Side-chain replacements in a nanobody against a PAS domain-containing protein

The target is a PAS domain-containing protein from Hyphomicrobiales.

Target sequence: MTPFALPEKLDRDLVPVQSYWDGLRRAGNEMPFWDDVKQPVLEELGTGALLIDVFAQPERFRFNFLSRALNQGAASTLKGRFADEGALPHPFEYLRAQASAAVEARKPTYYRHEGDGGYARLLLPMWGDGRISMLLGAISSV

Starting nanobody, numbered sequentially along the chain: QVQLVESGGGLVQPGRSLRLSCAASGYDVSVLIIAWYRQAPGKQRELVASILLAGRTKYADSVKGRFTISRDNGKNTVYLQMNSLKPEDTAVYYCNVRQFDYWGQGTQVTVSS

In silico complex, binder last:
Amino acid sequence: MTPFALPEKLDRDLVPVQSYWDGLRRAGNEMPFWDDVKQPVLEELGTGALLIDVFAQPERFRFNFLSRALNQGAASTLKGRFADEGALPHPFEYLRAQASAAVEARKPTYYRHEGDGGYARLLLPMWGDGRISMLLGAISSV
Amino acid sequence: QVQLVESGGGLVQPGRSLRLSCAASGYDVSVLIIAWYRQAPGKQRELVASILLAGRTKYADSVKGRFTISRDNGKNTVYLQMNSLKPEDTAVYYCNVRQFDYWGQGTQVTVSS
């Protein structure tokens, strides 16, 4: 029992993002380098996508990129902000906890928000400069 | 790793049809963003058609209404149906996986009397 564990069957709309992340891995590596991500591709994967910068000592998370599907309403002010600077709007509930779990576990993480306005979110760790320095995220309505 | 093999090119008369195939291996085609490009002699390679993951398609203005891109997940193949062919459609046609910037070897289409 681990918080943010992947489900047995991943949401259909999230599979292409996980496949992209996995396909960018070089042989023998557990995760891709963030330098291999092509931002224009993120707009074409069929769901909302984002990139999050990961800082260490202290651990902090900063919104780097949000696809057009996510960069709307209250979320339009998030680029360049840290996730610990105030309450995060929908659909970023528990984002910091999930992000921290991805860094600690060094593997993909999943969060499902139940109810009306429900969504599912992947956060996928990526390597850079000798550490996990970025997360690829995807959000799909449920 | 992904591999792409194009087929179905040939010599045809104007007004006829051809169907090109882009057979993928290494990944399920259902998770790939596939595009067809073409390059005529002395010209730059140009986008012809693409099929996105949700099934949405895009076409160059010069082929809209004549060409149709489609995906068959059971055969792991993307097709380009080319109807009402014109001499201007003469080119080497390439399929491309946008996620990994991988290109097939190309297939020649020649439309001539």

All structures and changes in binding described here are computed, not measured.

The first candidate carries Ile33→Ala in the binder's CDR1, which appears to compromise predicted binding. Neither it nor the starting design can be placed reliably on the target, so no contacts explain the cost of the shorter side chain. The starting design remains the parent, the best design so far and the basis for the next candidate.

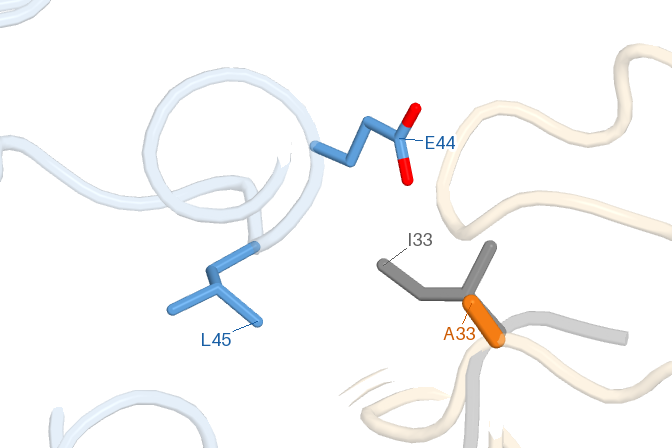
Binder Ile33→Ala with target Glu44 and Leu45, showing the old side chain in gray, the new one in orange and target residues in blue. In every panel, a dashed line is a polar contact in that particular model; the text goes by what most predictions agree on, which may be fewer bonds.

Introduced into the binder's CDR3, Phe100→Met gives a lower predicted affinity. An aromatic ring becomes a flexible chain, but the binding mode is uncertain both before and after, and the loss cannot be traced to a contact. Phe100 stays.

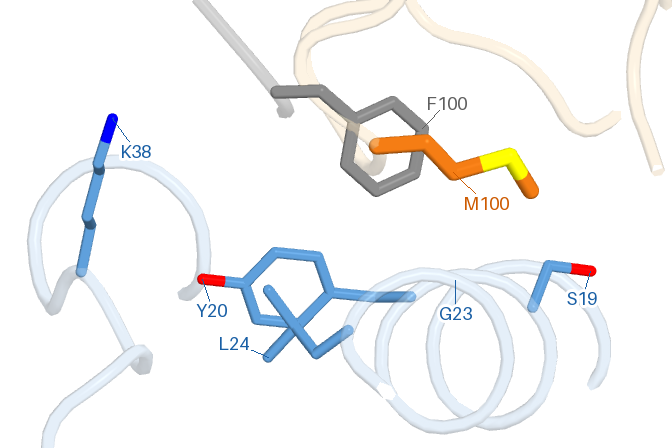
Binder Phe100→Met with target Ser19, Tyr20, Gly23, Leu24 and Lys38.

Relative to the parent, Tyr27→Met in CDR1 is predicted to strongly favor complex formation. The nanobody now takes up a well-defined position, with Met27 resting against Ser19 in a target helix. A slim, flexible side chain may fit there more easily than a bulky ring, although the parent offers no reliable contacts for comparison. This candidate becomes the parent.

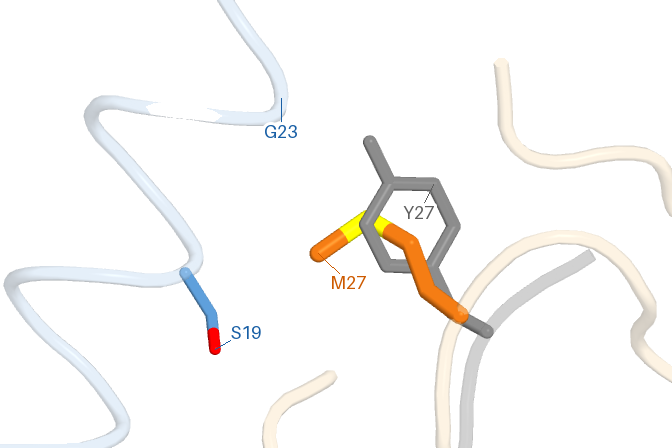
Binder Tyr27→Met with target Ser19 and Gly23.

In the calculations, Ile33→Arg in CDR1 appears to compromise binding severely. The parent's Ile33 lies against target Glu44, and although arginine could in principle pair with that acid, the candidate has no dependable placement. Since alanine also fares worse here, the position seems to suit a medium-sized nonpolar side chain. Ile33 is kept.

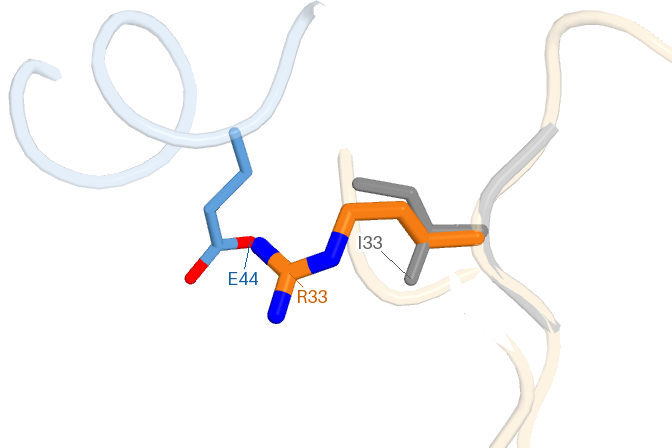
Binder Ile33→Arg, laid onto the parent's pose, with target Glu44.

Introduced together, Met27→Gly in CDR1 and Leu53→His in CDR2 give a much lower predicted affinity. In the parent, Met27 meets target Ser19 and Leu53 sits against target Pro16 and Leu45, whereas the candidate's position is unresolved. Glycine removes one side chain and histidine brings a polar ring to a nonpolar patch, so either could be responsible. Both are dropped.

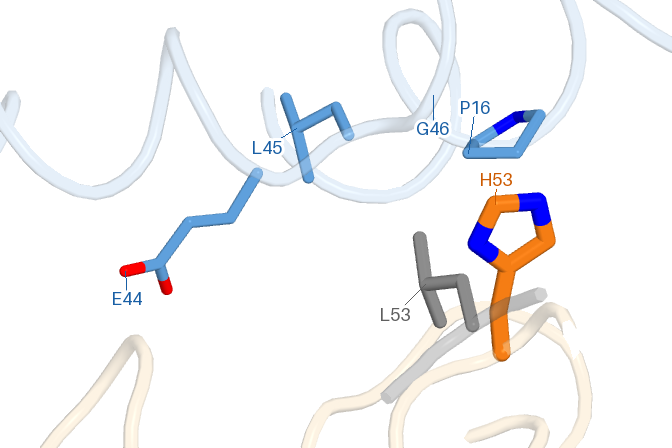
Binder Leu53→His, laid onto the parent's pose, with target Pro16, Glu44, Leu45 and Gly46.

Compared with the parent, Leu53→Tyr in CDR2 with Gln99→Met in CDR3 is predicted to strongly disfavor complex formation. The parent's Leu53 touches target Pro16 and Leu45, and its Gln99 touches target Tyr20 and Val41. No reliable arrangement survives the change. Tyrosine may be too large for the leucine's place, but its effect cannot be separated from the loss of the glutamine amide. The parent stands.

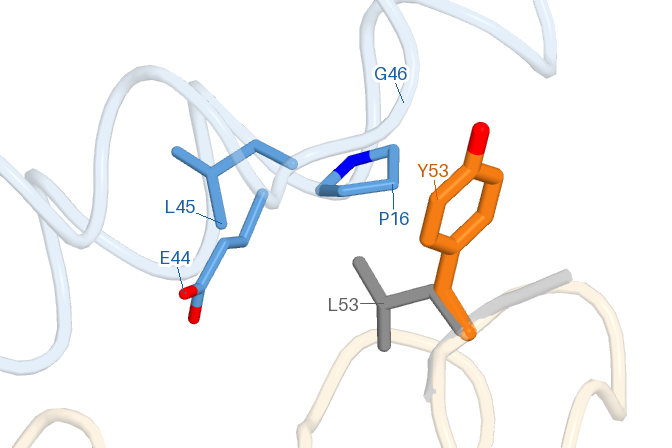
Binder Leu53→Tyr, laid onto the parent's pose, with target Pro16, Glu44, Leu45 and Gly46.

As modelled, Phe100→Asp in CDR3 appears to weaken binding greatly. The phenylalanine ring covers target Tyr20, Gly23 and Leu24, while the aspartate candidate finds no settled position. Glycine leaves room on a helix surface for a ring to lie close, and a short, charged side chain probably fills that space poorly and is costly to remove from water. Phe100 is retained.

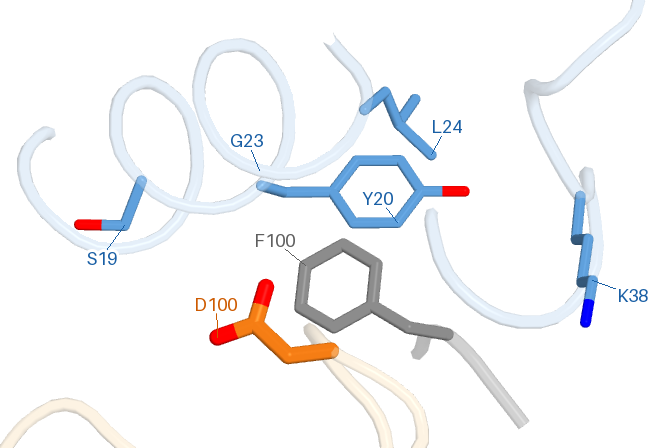
Binder Phe100→Asp with target Ser19, Tyr20, Gly23, Leu24 and Lys38.

Placed in the binder's CDR3, Arg98→Tyr gives a greatly improved predicted affinity. Arg98 lies along target Glu44 and forms a salt bridge with it. Tyr98 gives up the charge pair, still touches Glu44 and also reaches target Val41. Covering that nonpolar side chain is plausibly worth more than the salt bridge. The new parent carries Met27 and Tyr98.

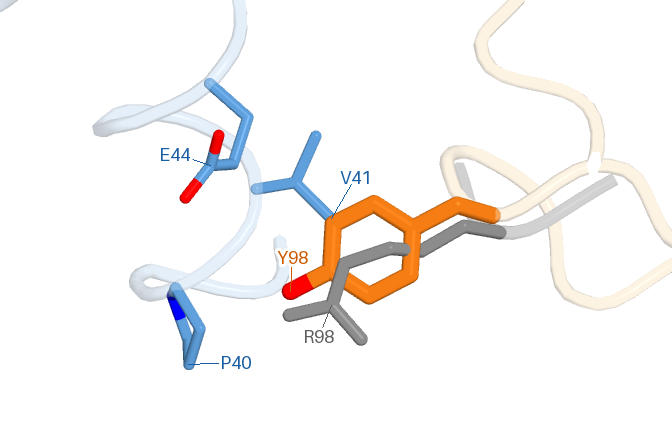
Binder Arg98→Tyr with target Pro40, Val41 and Glu44.

Relative to this parent, Val31→Lys in CDR1 with Phe100→Leu in CDR3 seems to strongly disfavor the modelled complex. The parent's Val31 nestles against target Pro16 and Ser19, and its Phe100 spans target Tyr20, Gly23 and Leu24. The candidate cannot be positioned with confidence. A long, charged chain in the valine's place, the missing ring, or both may be the cause, and neither replacement is kept.

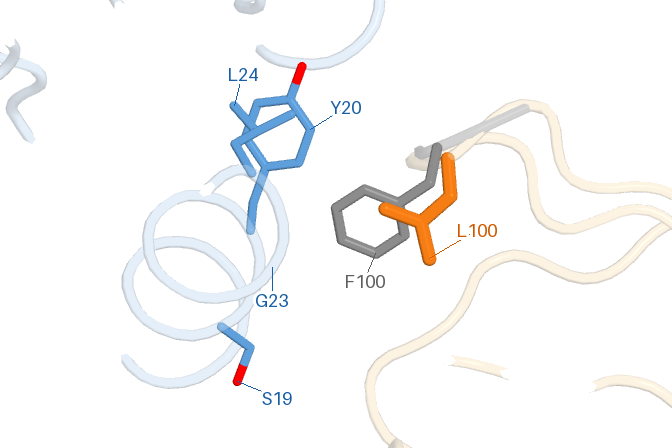
Binder Phe100→Leu, laid onto the parent's pose, with target Ser19, Tyr20, Gly23 and Leu24.

According to the prediction, Leu53→Phe in CDR2 with Phe100→Leu in CDR3 sharply compromises binding. The parent holds leucine against target Pro16 and Leu45 and phenylalanine against target Tyr20, Gly23 and Leu24, and exchanging them leaves the binding mode undefined. Overall composition is unchanged, which suggests that shape matters beyond hydrophobicity at one or both sites. The pair is discarded.

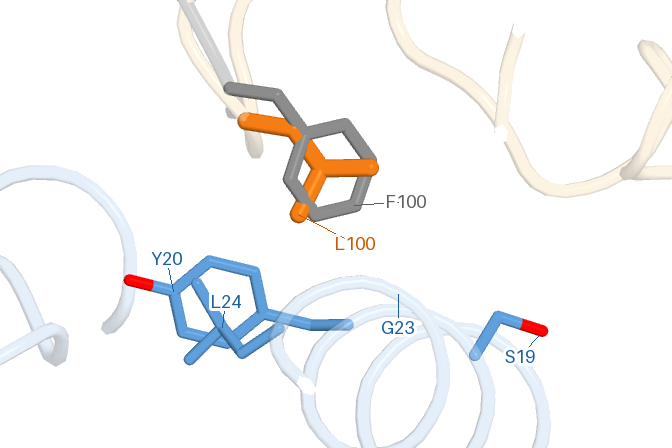
Binder Phe100→Leu with target Ser19, Tyr20, Gly23 and Leu24.

Introduced alone into CDR2, Leu53→Met gives a much poorer predicted affinity. Methionine touches target Pro16 and Leu45 just as leucine does, so the contacts do not explain the loss. Branched leucine may fit more snugly and give up less freedom on binding. Leu53 stays.

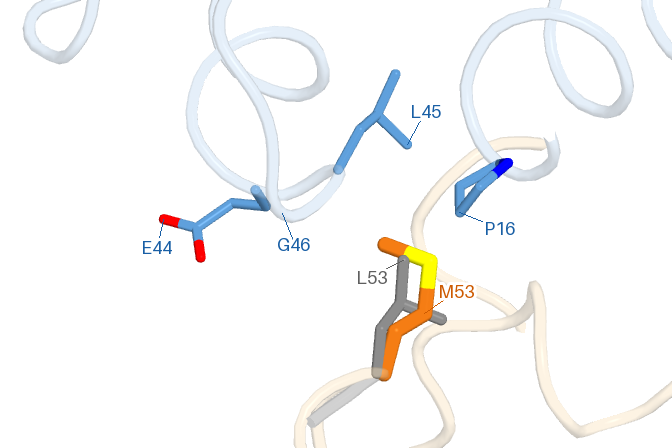
Binder Leu53→Met with target Pro16, Glu44, Leu45 and Gly46.

Set against the parent, Tyr98→Phe with Phe100→Tyr, both in CDR3, is predicted to disfavor complex formation. Phe98 keeps the contacts with target Val41 and Glu44 and adds Pro40. Tyr100 stays on target Tyr20, Gly23 and Leu24 and gains a hydrogen bond to the backbone of Ser19. Elsewhere, however, binder Val31 loses touch with target Pro16, so the new contacts may come at the price of a shifted fit. Neither replacement can be singled out, and both are set aside.

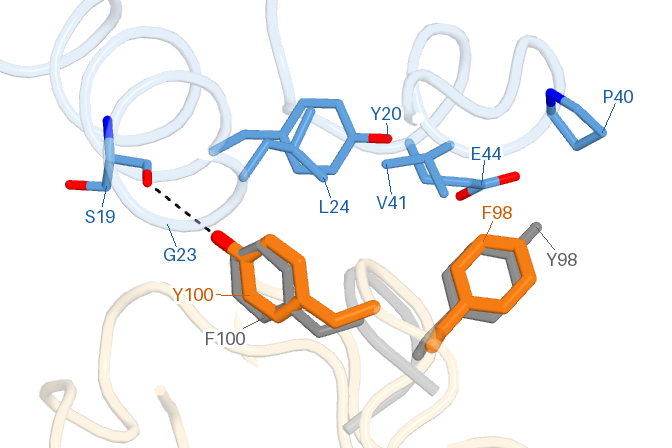
Binder Phe100→Tyr and Tyr98→Phe with target Ser19, Tyr20, Gly23, Leu24, Pro40, Val41 and Glu44.

In the calculations, Tyr98→Gly in CDR3 appears to weaken binding greatly. The ring's contacts with target Val41 and Glu44 vanish. The Gly98 backbone instead forms a hydrogen bond to target Lys38, and binder Arg56 gains a salt bridge with target Glu44. These polar gains apparently do not repay the lost packing, and glycine may also loosen the loop. Tyr98 is kept.

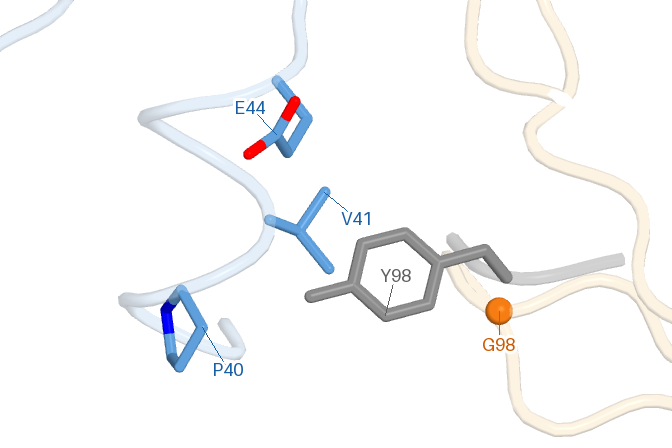
Binder Tyr98→Gly with target Pro40, Val41 and Glu44.

Introduced together into CDR2, Leu52→Phe and Ala54→Lys give an improved predicted affinity. Leu52 only grazes target Glu44, whereas the larger Phe52 rests against it. Ala54 has no consistent partner, whereas Lys54 lies against Gly46 in a target loop and forms a hydrogen bond to its backbone. Binder Arg56 also gains a salt bridge with target Glu44. Fuller engagement of this loop probably accounts for the gain, though each replacement's share is unknown. Both join Met27 and Tyr98 in the parent.

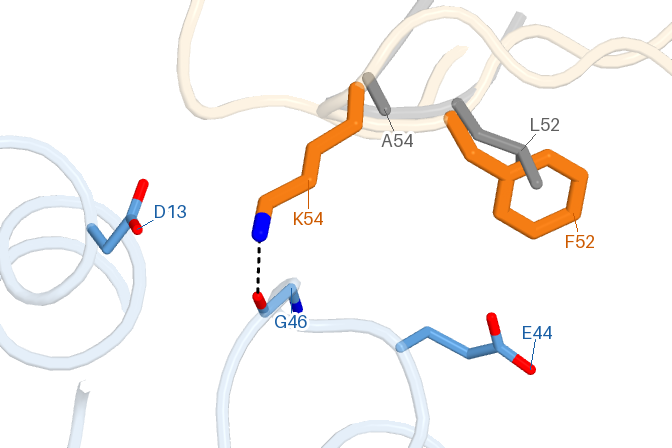
Binder Ala54→Lys and Leu52→Phe with target Asp13, Glu44 and Gly46.

Relative to the updated parent, Phe52→Met in CDR2 with Phe100→His in CDR3 is predicted to strongly disfavor complex formation. Met52 only brushes target Glu44, where Phe52 makes firm contact. His100 still meets target Tyr20, Gly23 and Leu24, but its smaller, more polar ring may suit that surface less well than phenylalanine. Either change could account for the loss, and both phenylalanines remain.

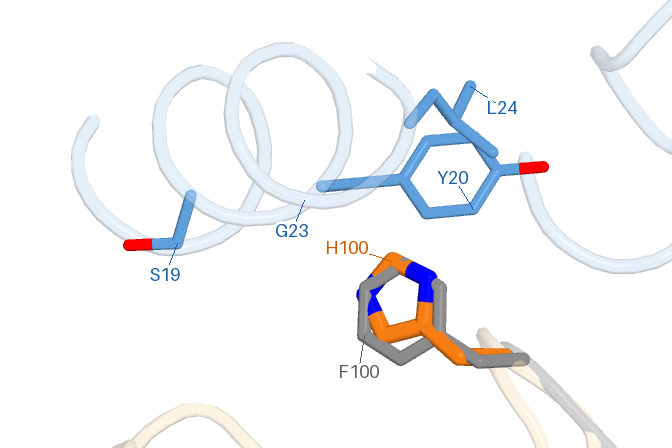
Binder Phe100→His with target Ser19, Tyr20, Gly23 and Leu24.

As modelled, the CDR3 reversion Tyr98→Arg appears to compromise binding. In this parent, Tyr98 leans on target Val41 alone, and arginine trades that contact for packing and a salt bridge with target Glu44. The result again suggests that covering Val41 is the more useful role for this position. The parent is unchanged.

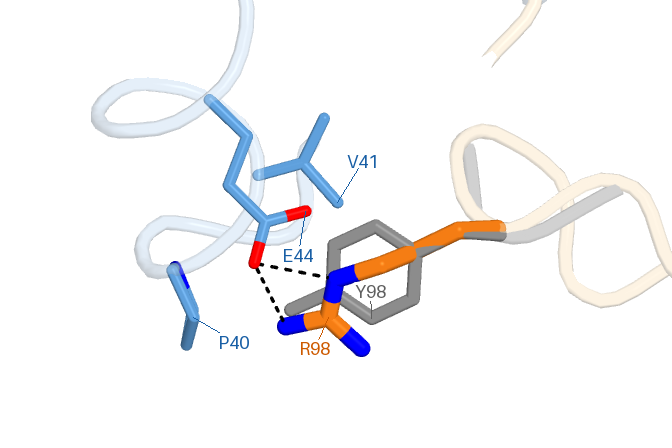
Binder Tyr98→Arg with target Pro40, Val41 and Glu44.

Introduced into CDR3 of the parent that now has Phe52 and Lys54, Tyr98→Gly gives a much lower predicted affinity. Contact with target Val41 is again exchanged for a hydrogen bond from the binder's backbone to target Lys38, which seems a poor substitute for the ring with either version of CDR2. Tyr98 stays.

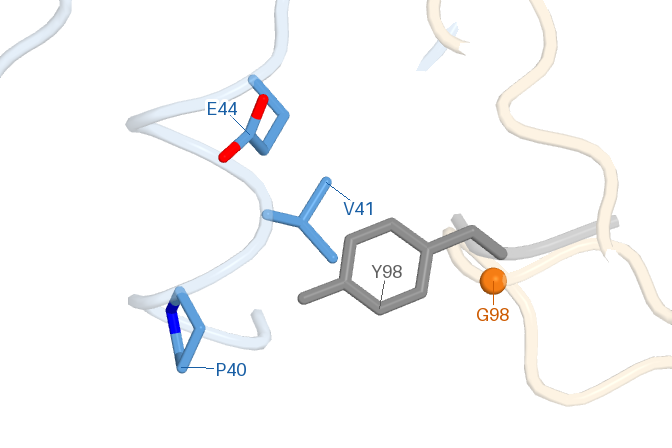
Binder Tyr98→Gly with target Pro40, Val41 and Glu44.

The best design overall carries Tyr27→Met, Leu52→Phe, Ala54→Lys and Arg98→Tyr. It is predicted to bind far better than the starting nanobody, and its interface is modelled with confidence.

Final sequence: QVQLVESGGGLVQPGRSLRLSCAASGMDVSVLIIAWYRQAPGKQRELVASIFLKGRTKYADSVKGRFTISRDNGKNTVYLQMNSLKPEDTAVYYCNVYQFDYWGQGTQVTVSS

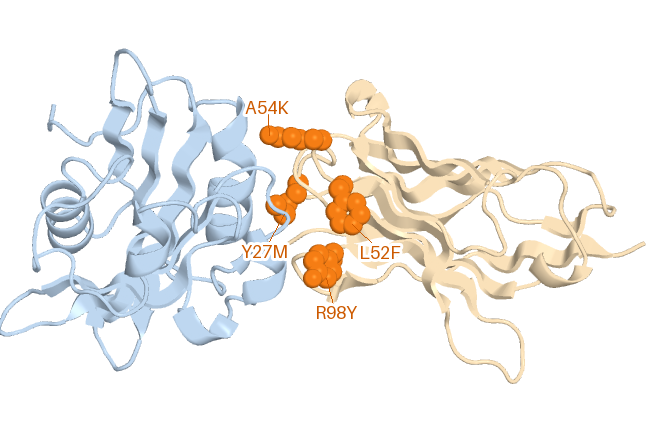
The whole final complex, with the target in pale blue, the binder in pale orange and the side chains that differ from the start as orange spheres.

For this target, the predictions favor closely fitted, largely nonpolar side chains against the helices. In the binder's CDR3, that means phenylalanine at 100 over target Tyr20, Gly23 and Leu24, and tyrosine at 98 on target Val41. In CDR1, they favor flexible methionine at 27 against target Ser19 and branched isoleucine at 33 against target Glu44. Binder Val31, on target Pro16 and Ser19, and binder Gln99, on target Tyr20 and Val41, also belong to the interface, though neither is varied alone.

In CDR2, the predictions favor leucine at 53 against target Pro16 and Leu45. They also favor, as a pair, aromatic Phe52 on target Glu44 and Lys54 hydrogen-bonded to the backbone of target Gly46, accompanied by a salt bridge from binder Arg56 to Glu44.

The predictions argue against alanine or arginine at binder position 33, methionine at 53, glycine or arginine at 98, and methionine or aspartate at 100. Rings at 53 and leucine, histidine or tyrosine at 100 are also suspect, but appear only alongside other replacements. An added hydrogen bond or salt bridge is no guarantee of better predicted binding: here such bonds accompany a gain only when packing is also extended and Leu53, Tyr98 and Phe100 stay in place.